Interviewer: One lysine on a strand of our target, a ParB-like protein from Bradyrhizobium diazoefficiens, is touched by both chains of the starting antibody Fv. The target reads: MAQIGTFTRAEDGSYTGTIKTLLLNIKVRFLPTEPSDNEKAPDLRVMAGNVEIGAAWQRTSKENTVYHSVKLDDPSFPAPIYANLVAVDDGYALVWSR

The starting Fv, numbered sequentially along each chain, reads: VH: EVKLHQSGAELVNPGASVKISCKAPGYSIKGAWIEWVKQRPGHGLEWIGEIEGGTGNTNYNEKFKDKATFTADTSSNTAYMQLSSLTSDDSAVYYCAKDWFGYWGQGTTVTVSS VL: DIELTQSPSSMYASLGERVTITCKASQDVSEFFNWFQQKPGKSPKTLIYHISKLKDGVPSRFSGSGSGQDYSLIISSLEFEDMGIYYCLQEGQYYSTFGGGTKLELK

What surrounds that lysine?

Designer: Target Lys27 meets heavy-chain Trp33, Glu50 and Trp100, and light-chain Gly92 and Gln93. The site extends over neighboring strands to loops carrying target Glu11, Asp12 and Asp90. All structures and binding outcomes here are computer predictions, not measurements.

Interviewer: The first candidate combines heavy-chain tryptophan 33 to tyrosine, heavy-chain phenylalanine 101 to tyrosine and light-chain aspartate 56 to asparagine. The tryptophan touches target Gly17, Thr18 and Lys27, the phenylalanine has no steady partner, and the aspartate lies near target Glu11. Does predicted binding rise?

Designer: It does, making this the baseline. Heavy-chain Tyr33 keeps the hydrogen bond to target Thr18, and Tyr101 adds one to target Thr16. Light-chain Asn56 removes a like-charge pairing, while light-chain Lys55 gains a salt bridge with target Glu11. Any of these could contribute.

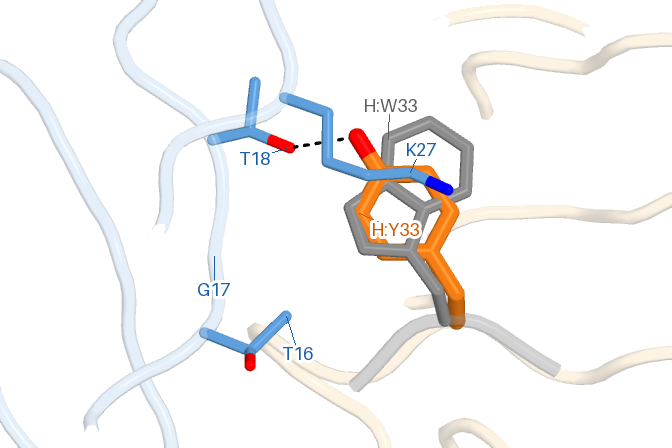
Heavy-chain tryptophan 33 (gray) to tyrosine (orange), with target Thr16, Gly17, Thr18 and Lys27 in blue. Each close-up shows one of several predicted models, with close polar atoms joined by dashes; the discussion ignores those that don't recur across predictions.

Interviewer: What's the verdict on heavy-chain threonine 55 to serine with tyrosine 101 to phenylalanine? The threonine rests against target Lys20, the tyrosine against Ala10 and Thr16.

Designer: Indifferent: no real predicted change, so the baseline stays. The serine only grazes the target and the phenylalanine makes no lasting contact, suggesting the lost interactions are dispensable here.

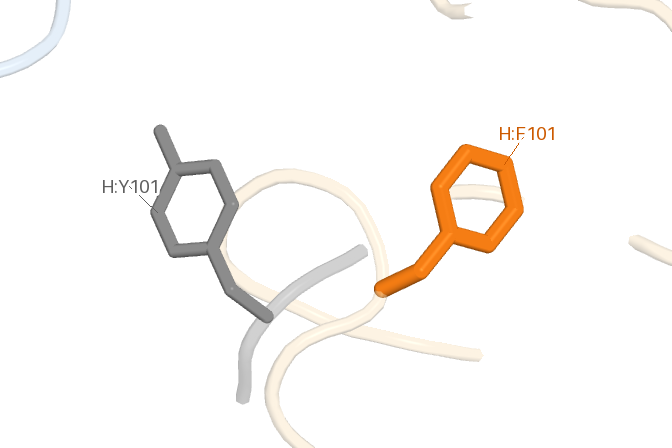
Heavy-chain tyrosine 101 to phenylalanine, with the old binder overlaid on the new pose and no target residue near enough to draw.

Interviewer: Heavy-chain Lys30 just brushes target Thr6, Thr8 and Asp90. With lysine 30 to arginine, does the binder become less sticky?

Designer: No, equally sticky in the model. Arginine forms a salt bridge with target Asp90, but that isn't enough to displace the baseline.

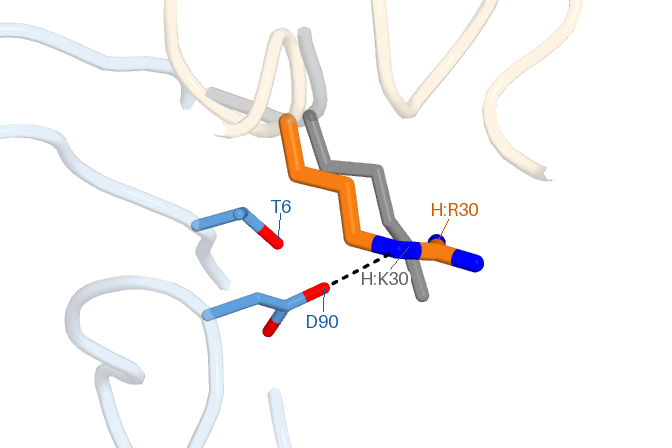
Heavy-chain lysine 30 to arginine, beside target Thr6 and Asp90.

Interviewer: In CDR-H2, heavy-chain Asn57 hydrogen-bonds to target Asn25. Is asparagine 57 to arginine bad news?

Designer: No, good news: predicted binding rises, and the edit joins the baseline. Arginine lies along target Thr18, Asn25, Ile26 and Lys27 and bonds to the Asn25 backbone. Heavy-chain Glu35 also gains a salt bridge with target Lys27. A long side chain with a hydrogen-bonding tip probably suits this stretch of strand.

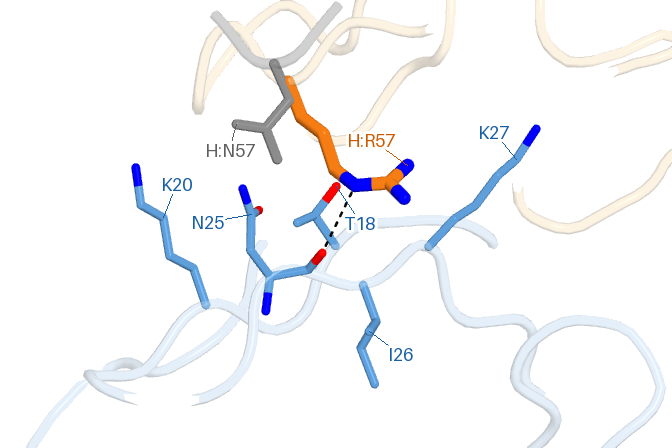
Heavy-chain arginine replacing asparagine 57, near target Thr18, Lys20, Asn25, Ile26 and Lys27.

Interviewer: Take that heavy-chain arginine 57 to tyrosine, plus light-chain glutamate 31 to phenylalanine. The glutamate touches target Leu31 and pairs with target Arg45. Does this raise binding?

Designer: It doesn't; predicted binding falls, and we keep the baseline. Tyrosine covers only target Thr18 and Asn25, without the backbone bond. Phenylalanine retains target Leu31 but cannot form the salt bridge, and heavy-chain Glu35 loses its own. Either edit could be responsible.

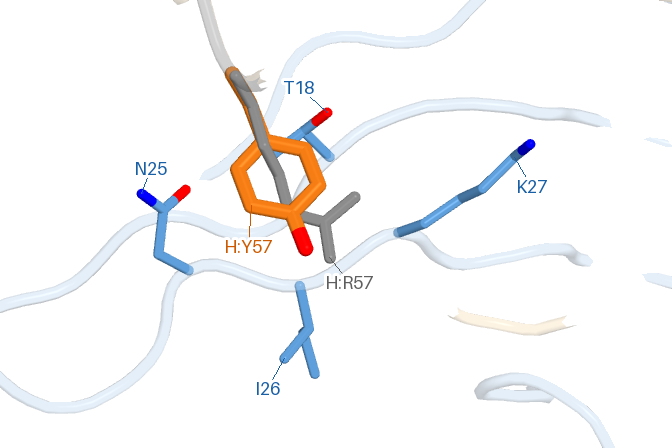
Heavy-chain arginine 57 to tyrosine, with target Thr18, Asn25, Ile26 and Lys27.

Interviewer: Your verdict on heavy-chain glycine 31 to alanine with tyrosine 101 to isoleucine? The glycine skims target Thr6 through Thr8, Thr16 and Gly17, and the tyrosine bonds to target Thr16.

Designer: Unfavorable: much weaker predicted binding, so neither is kept. Alanine gains packing against target Thr6, Phe7 and Thr8, while isoleucine keeps Ala10 but loses Thr16. That bond seemed dispensable earlier, so the contacts don't readily explain the drop.

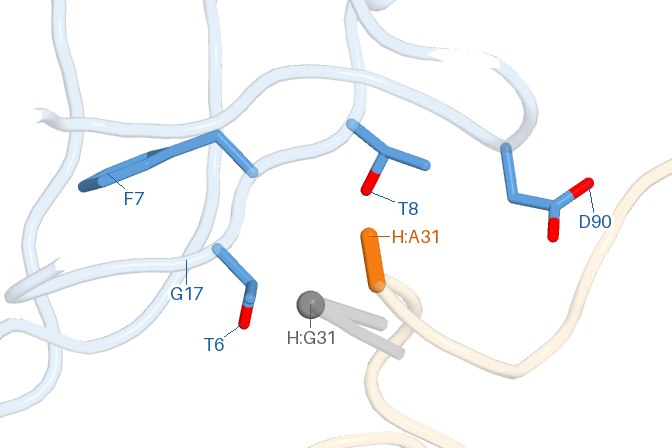
Heavy-chain glycine 31 to alanine, near target Thr6, Phe7, Thr8, Gly17 and Asp90.

Interviewer: Heavy-chain Tyr33 sits against target Gly17 and Lys27 and bonds to Thr18. Does tyrosine 33 to phenylalanine make the binder less sticky?

Designer: Yes, far less sticky by prediction, so tyrosine stays. The ring still touches target Thr18 and Lys27, but the hydrogen bond goes, as does the heavy-chain Glu35 salt bridge. Heavy-chain Glu52 and Thr55 also lose target Thr18. The hydroxyl may help seat this whole region.

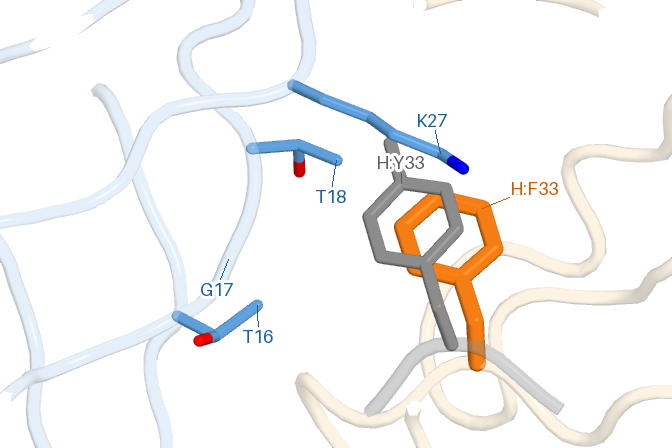
Heavy-chain tyrosine 33 to phenylalanine, with target Thr16, Gly17, Thr18 and Lys27.

Interviewer: In the present baseline, heavy-chain Lys30 has a salt bridge with target Asp90. Is lysine 30 to arginine bad news here?

Designer: No, the prediction is neutral, and lysine remains. Arginine keeps the bridge and adds some packing, so either positive side chain appears to serve.

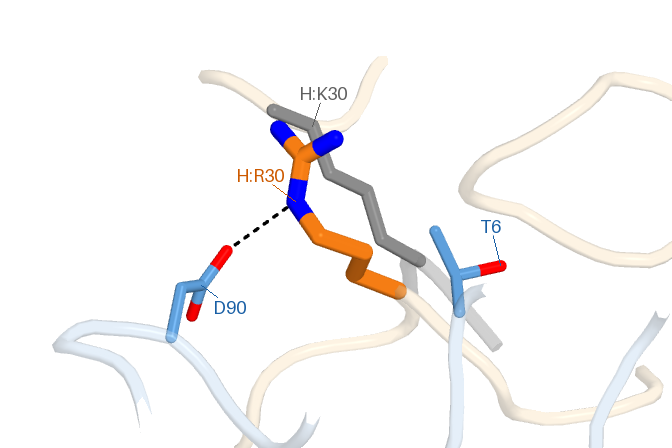
Heavy-chain arginine in place of lysine 30, near target Thr6 and Asp90.

Interviewer: Consider heavy-chain tyrosine 33 to tryptophan, restoring the original residue beside target Gly17, Thr18 and Lys27. Does it raise binding?

Designer: It doesn't; predicted binding drops sharply, and the baseline stands. Tryptophan still bonds to target Thr18 and touches Lys27, yet loses Gly17 and the same neighboring contacts that phenylalanine does. A hydrogen bond alone seems insufficient; tyrosine's shape probably matters too.

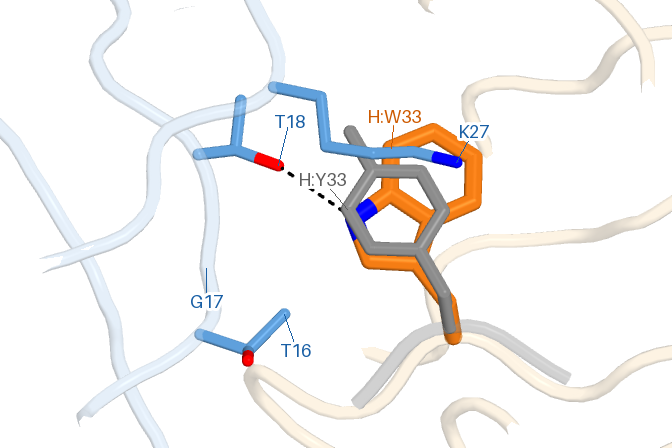
Heavy-chain tyrosine 33 to tryptophan, beside target Thr16, Gly17, Thr18 and Lys27.

Interviewer: Light-chain Asn56 touches target Glu11 and bonds to it through the backbone. What's the verdict on asparagine 56 to tyrosine?

Designer: Indifferent: predicted binding holds, as does the baseline. Tyrosine hardly reaches target Glu11, so close contact there looks optional. Both side chains avoid the original negative charge.

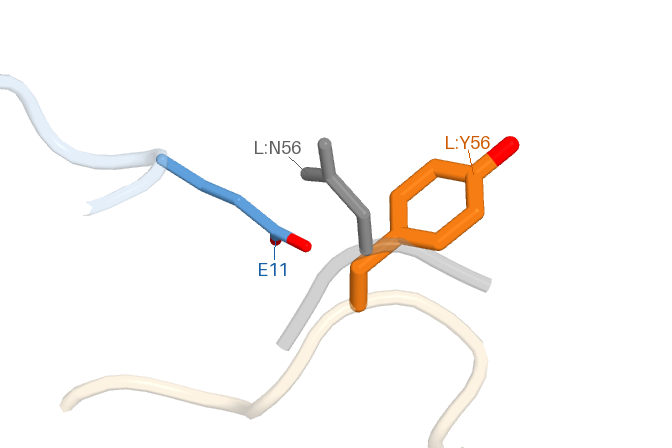
Light-chain asparagine 56 to tyrosine, near target Glu11.

Interviewer: Heavy-chain Ser28 touches target Asp90, and light-chain framework Tyr49 touches target Asp12 and bonds to its backbone. Do serine 28 to alanine and tyrosine 49 to glycine together reduce stickiness?

Designer: No, it is predicted to be about as sticky, and neither is adopted. Alanine still meets target Asp90, glycine has no steady partner, and heavy-chain Tyr101 loses its contacts. The contacts don't explain why this costs so little.

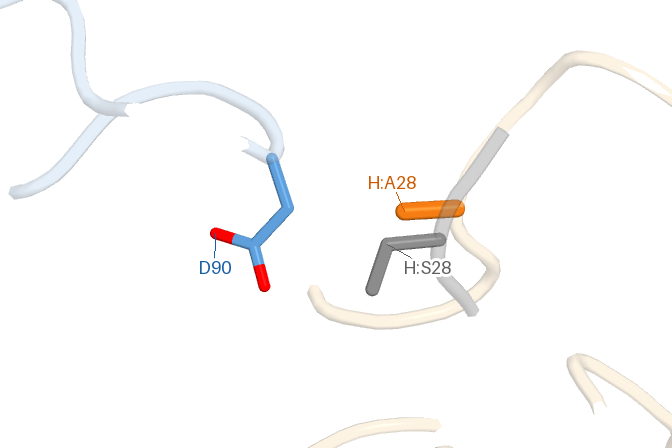
Heavy-chain serine 28 to alanine, beside target Asp90.

Interviewer: Is heavy-chain glycine 31 to serine with arginine 57 to glycine bad news? Gly31 skims the target strand around Phe7, while Arg57 lies along target Asn25 through Lys27.

Designer: Yes, predicted binding suffers badly, so both are dropped. The model finds no reliable arrangement for the complex, leaving no contacts to interpret. Losing the arginine is a plausible cause, but the serine could contribute.

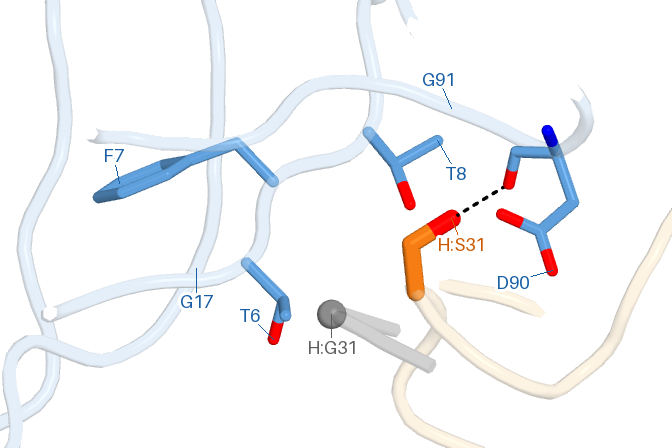
Heavy-chain glycine 31 to serine, with target Thr6, Phe7, Thr8, Gly17, Asp90 and Gly91.

Interviewer: Now heavy-chain glycine 31 to phenylalanine with glycine 54 to serine. The first makes only those glancing contacts, and the second has no regular partner. Does binding rise?

Designer: It does in the prediction, and both enter the baseline. Phenylalanine lies against target Thr6, Phe7, Val88, Asp90, Gly91 and Tyr92, while heavy-chain Ser54 and Glu52 both bond to target Thr6. The ring likely covers a partly hydrophobic patch that smaller residues cannot span, though the two edits' contributions can't be separated.

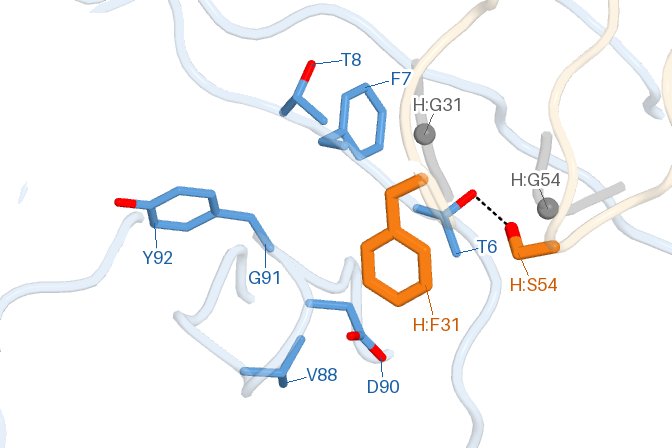
Heavy-chain glycine 31 to phenylalanine and glycine 54 to serine, with target Thr6, Phe7, Thr8, Val88, Asp90, Gly91 and Tyr92.

Interviewer: Your verdict on light-chain glutamate 31 to glutamine, where the glutamate meets target Leu31 and forms a salt bridge with Arg45?

Designer: Indifferent: no real change is predicted, so glutamate stays. Glutamine keeps target Leu31 and hydrogen-bonds to Arg45, suggesting a neutral polar partner is enough.

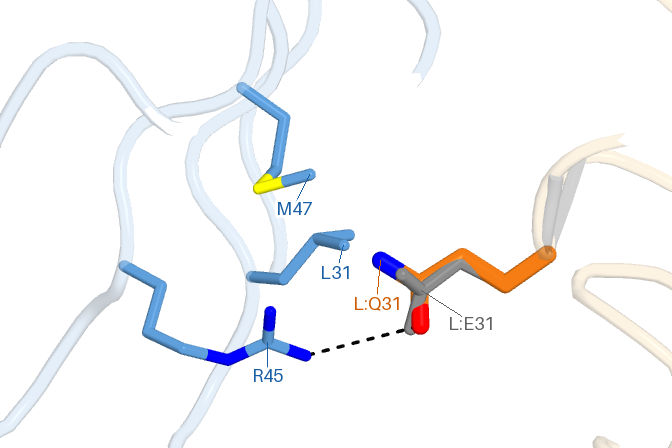
Light-chain glutamate 31 to glutamine, with target Leu31, Arg45 and Met47.

Interviewer: Light-chain Lys53 leans on target Asp12. Does lysine 53 to serine leave the binder less sticky?

Designer: No, the model rates it equally sticky, and the baseline is unchanged. Serine touches target Asp12 and hydrogen-bonds to it, so a positive charge seems unnecessary here.

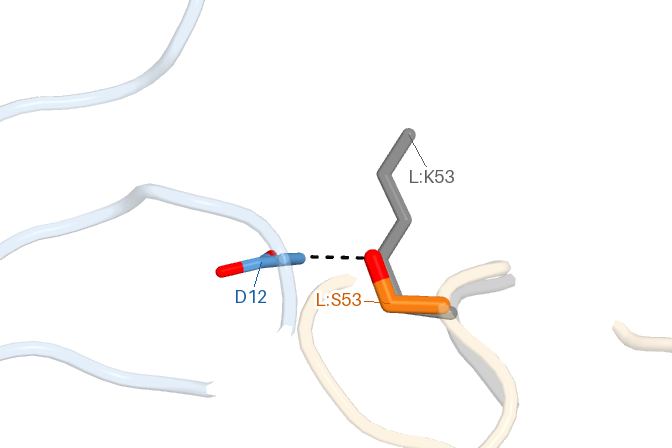
Light-chain lysine 53 to serine, beside target Asp12.

Interviewer: Light-chain His50 hydrogen-bonds to that same target Asp12. Is histidine 50 to lysine bad news?

Designer: Yes, predicted binding falls steeply, so histidine stays. Lysine gains a salt bridge with target Asp12 and touches Leu31, while light-chain Tyr49 loses its bond to the Asp12 backbone. That hardly explains the loss. Perhaps the charge sits poorly near target Leu31 and Arg29.

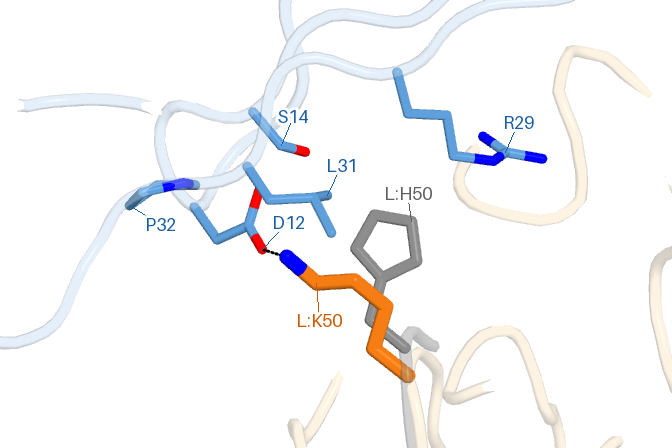
Light-chain histidine 50 to lysine, with target Asp12, Ser14, Arg29, Leu31 and Pro32.

Interviewer: Heavy-chain Lys30 presses against target Asp90 in a salt bridge. Does lysine 30 to proline raise binding?

Designer: It doesn't; predicted binding is far weaker, and lysine is retained. Proline makes no steady contact, heavy-chain Ser28 loses its bond to target Asp90, and heavy-chain Phe31 loses target Tyr92. Besides removing the charge, proline's rigid backbone may distort CDR-H1.

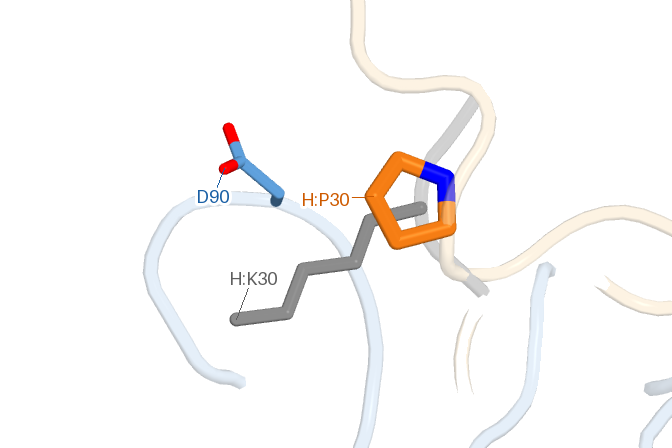
Heavy-chain lysine 30 to proline, near target Asp90.

Interviewer: Which design is best overall?

Designer: The baseline carrying heavy-chain Phe31, Tyr33, Ser54, Arg57 and Tyr101, with light-chain Asn56. It is predicted to bind far better than the start, with a confidently modelled interface. Its sequence is: VH: EVKLHQSGAELVNPGASVKISCKAPGYSIKFAYIEWVKQRPGHGLEWIGEIEGSTGRTNYNEKFKDKATFTADTSSNTAYMQLSSLTSDDSAVYYCAKDWYGYWGQGTTVTVSS VL: DIELTQSPSSMYASLGERVTITCKASQDVSEFFNWFQQKPGKSPKTLIYHISKLKNGVPSRFSGSGSGQDYSLIISSLEFEDMGIYYCLQEGQYYSTFGGGTKLELK

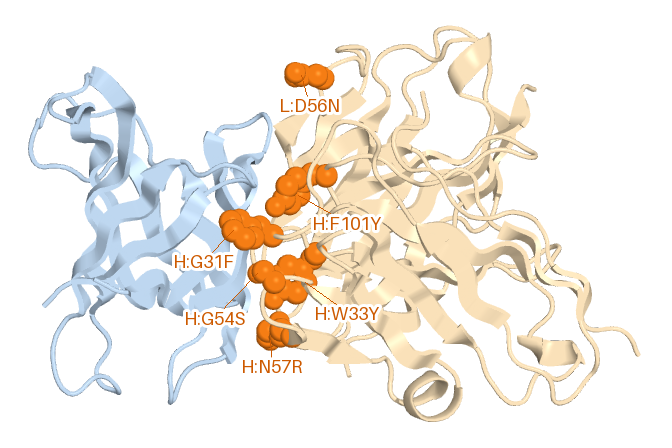
The final complex, with the target pale blue, the binder pale orange and side chains that differ from the start as orange spheres.

Interviewer: So what does this target want from a binder?

Designer: The predictions favor surrounding target Lys27 with acidic partners, here heavy-chain Glu35 and Glu50 and light-chain Glu91. Beside it, single edits support tyrosine at heavy-chain 33, bonded to target Thr18, and arginine at heavy-chain 57, reaching the target Asn25 backbone. They also favor heavy-chain Phe31 over the target's Phe7 and Tyr92 patch, together with heavy-chain Ser54 at target Thr6.

Target Asp90 accepts lysine or arginine at heavy-chain 30, and target Arg45 accepts glutamate or glutamine at light-chain 31. Light-chain 53 and 56 tolerate the uncharged replacements tried, while light-chain 50 prefers histidine.

The predictions argue against phenylalanine or tryptophan at heavy-chain 33, proline at heavy-chain 30 and lysine at light-chain 50. That lysine shows that a new salt bridge need not mean better predicted binding.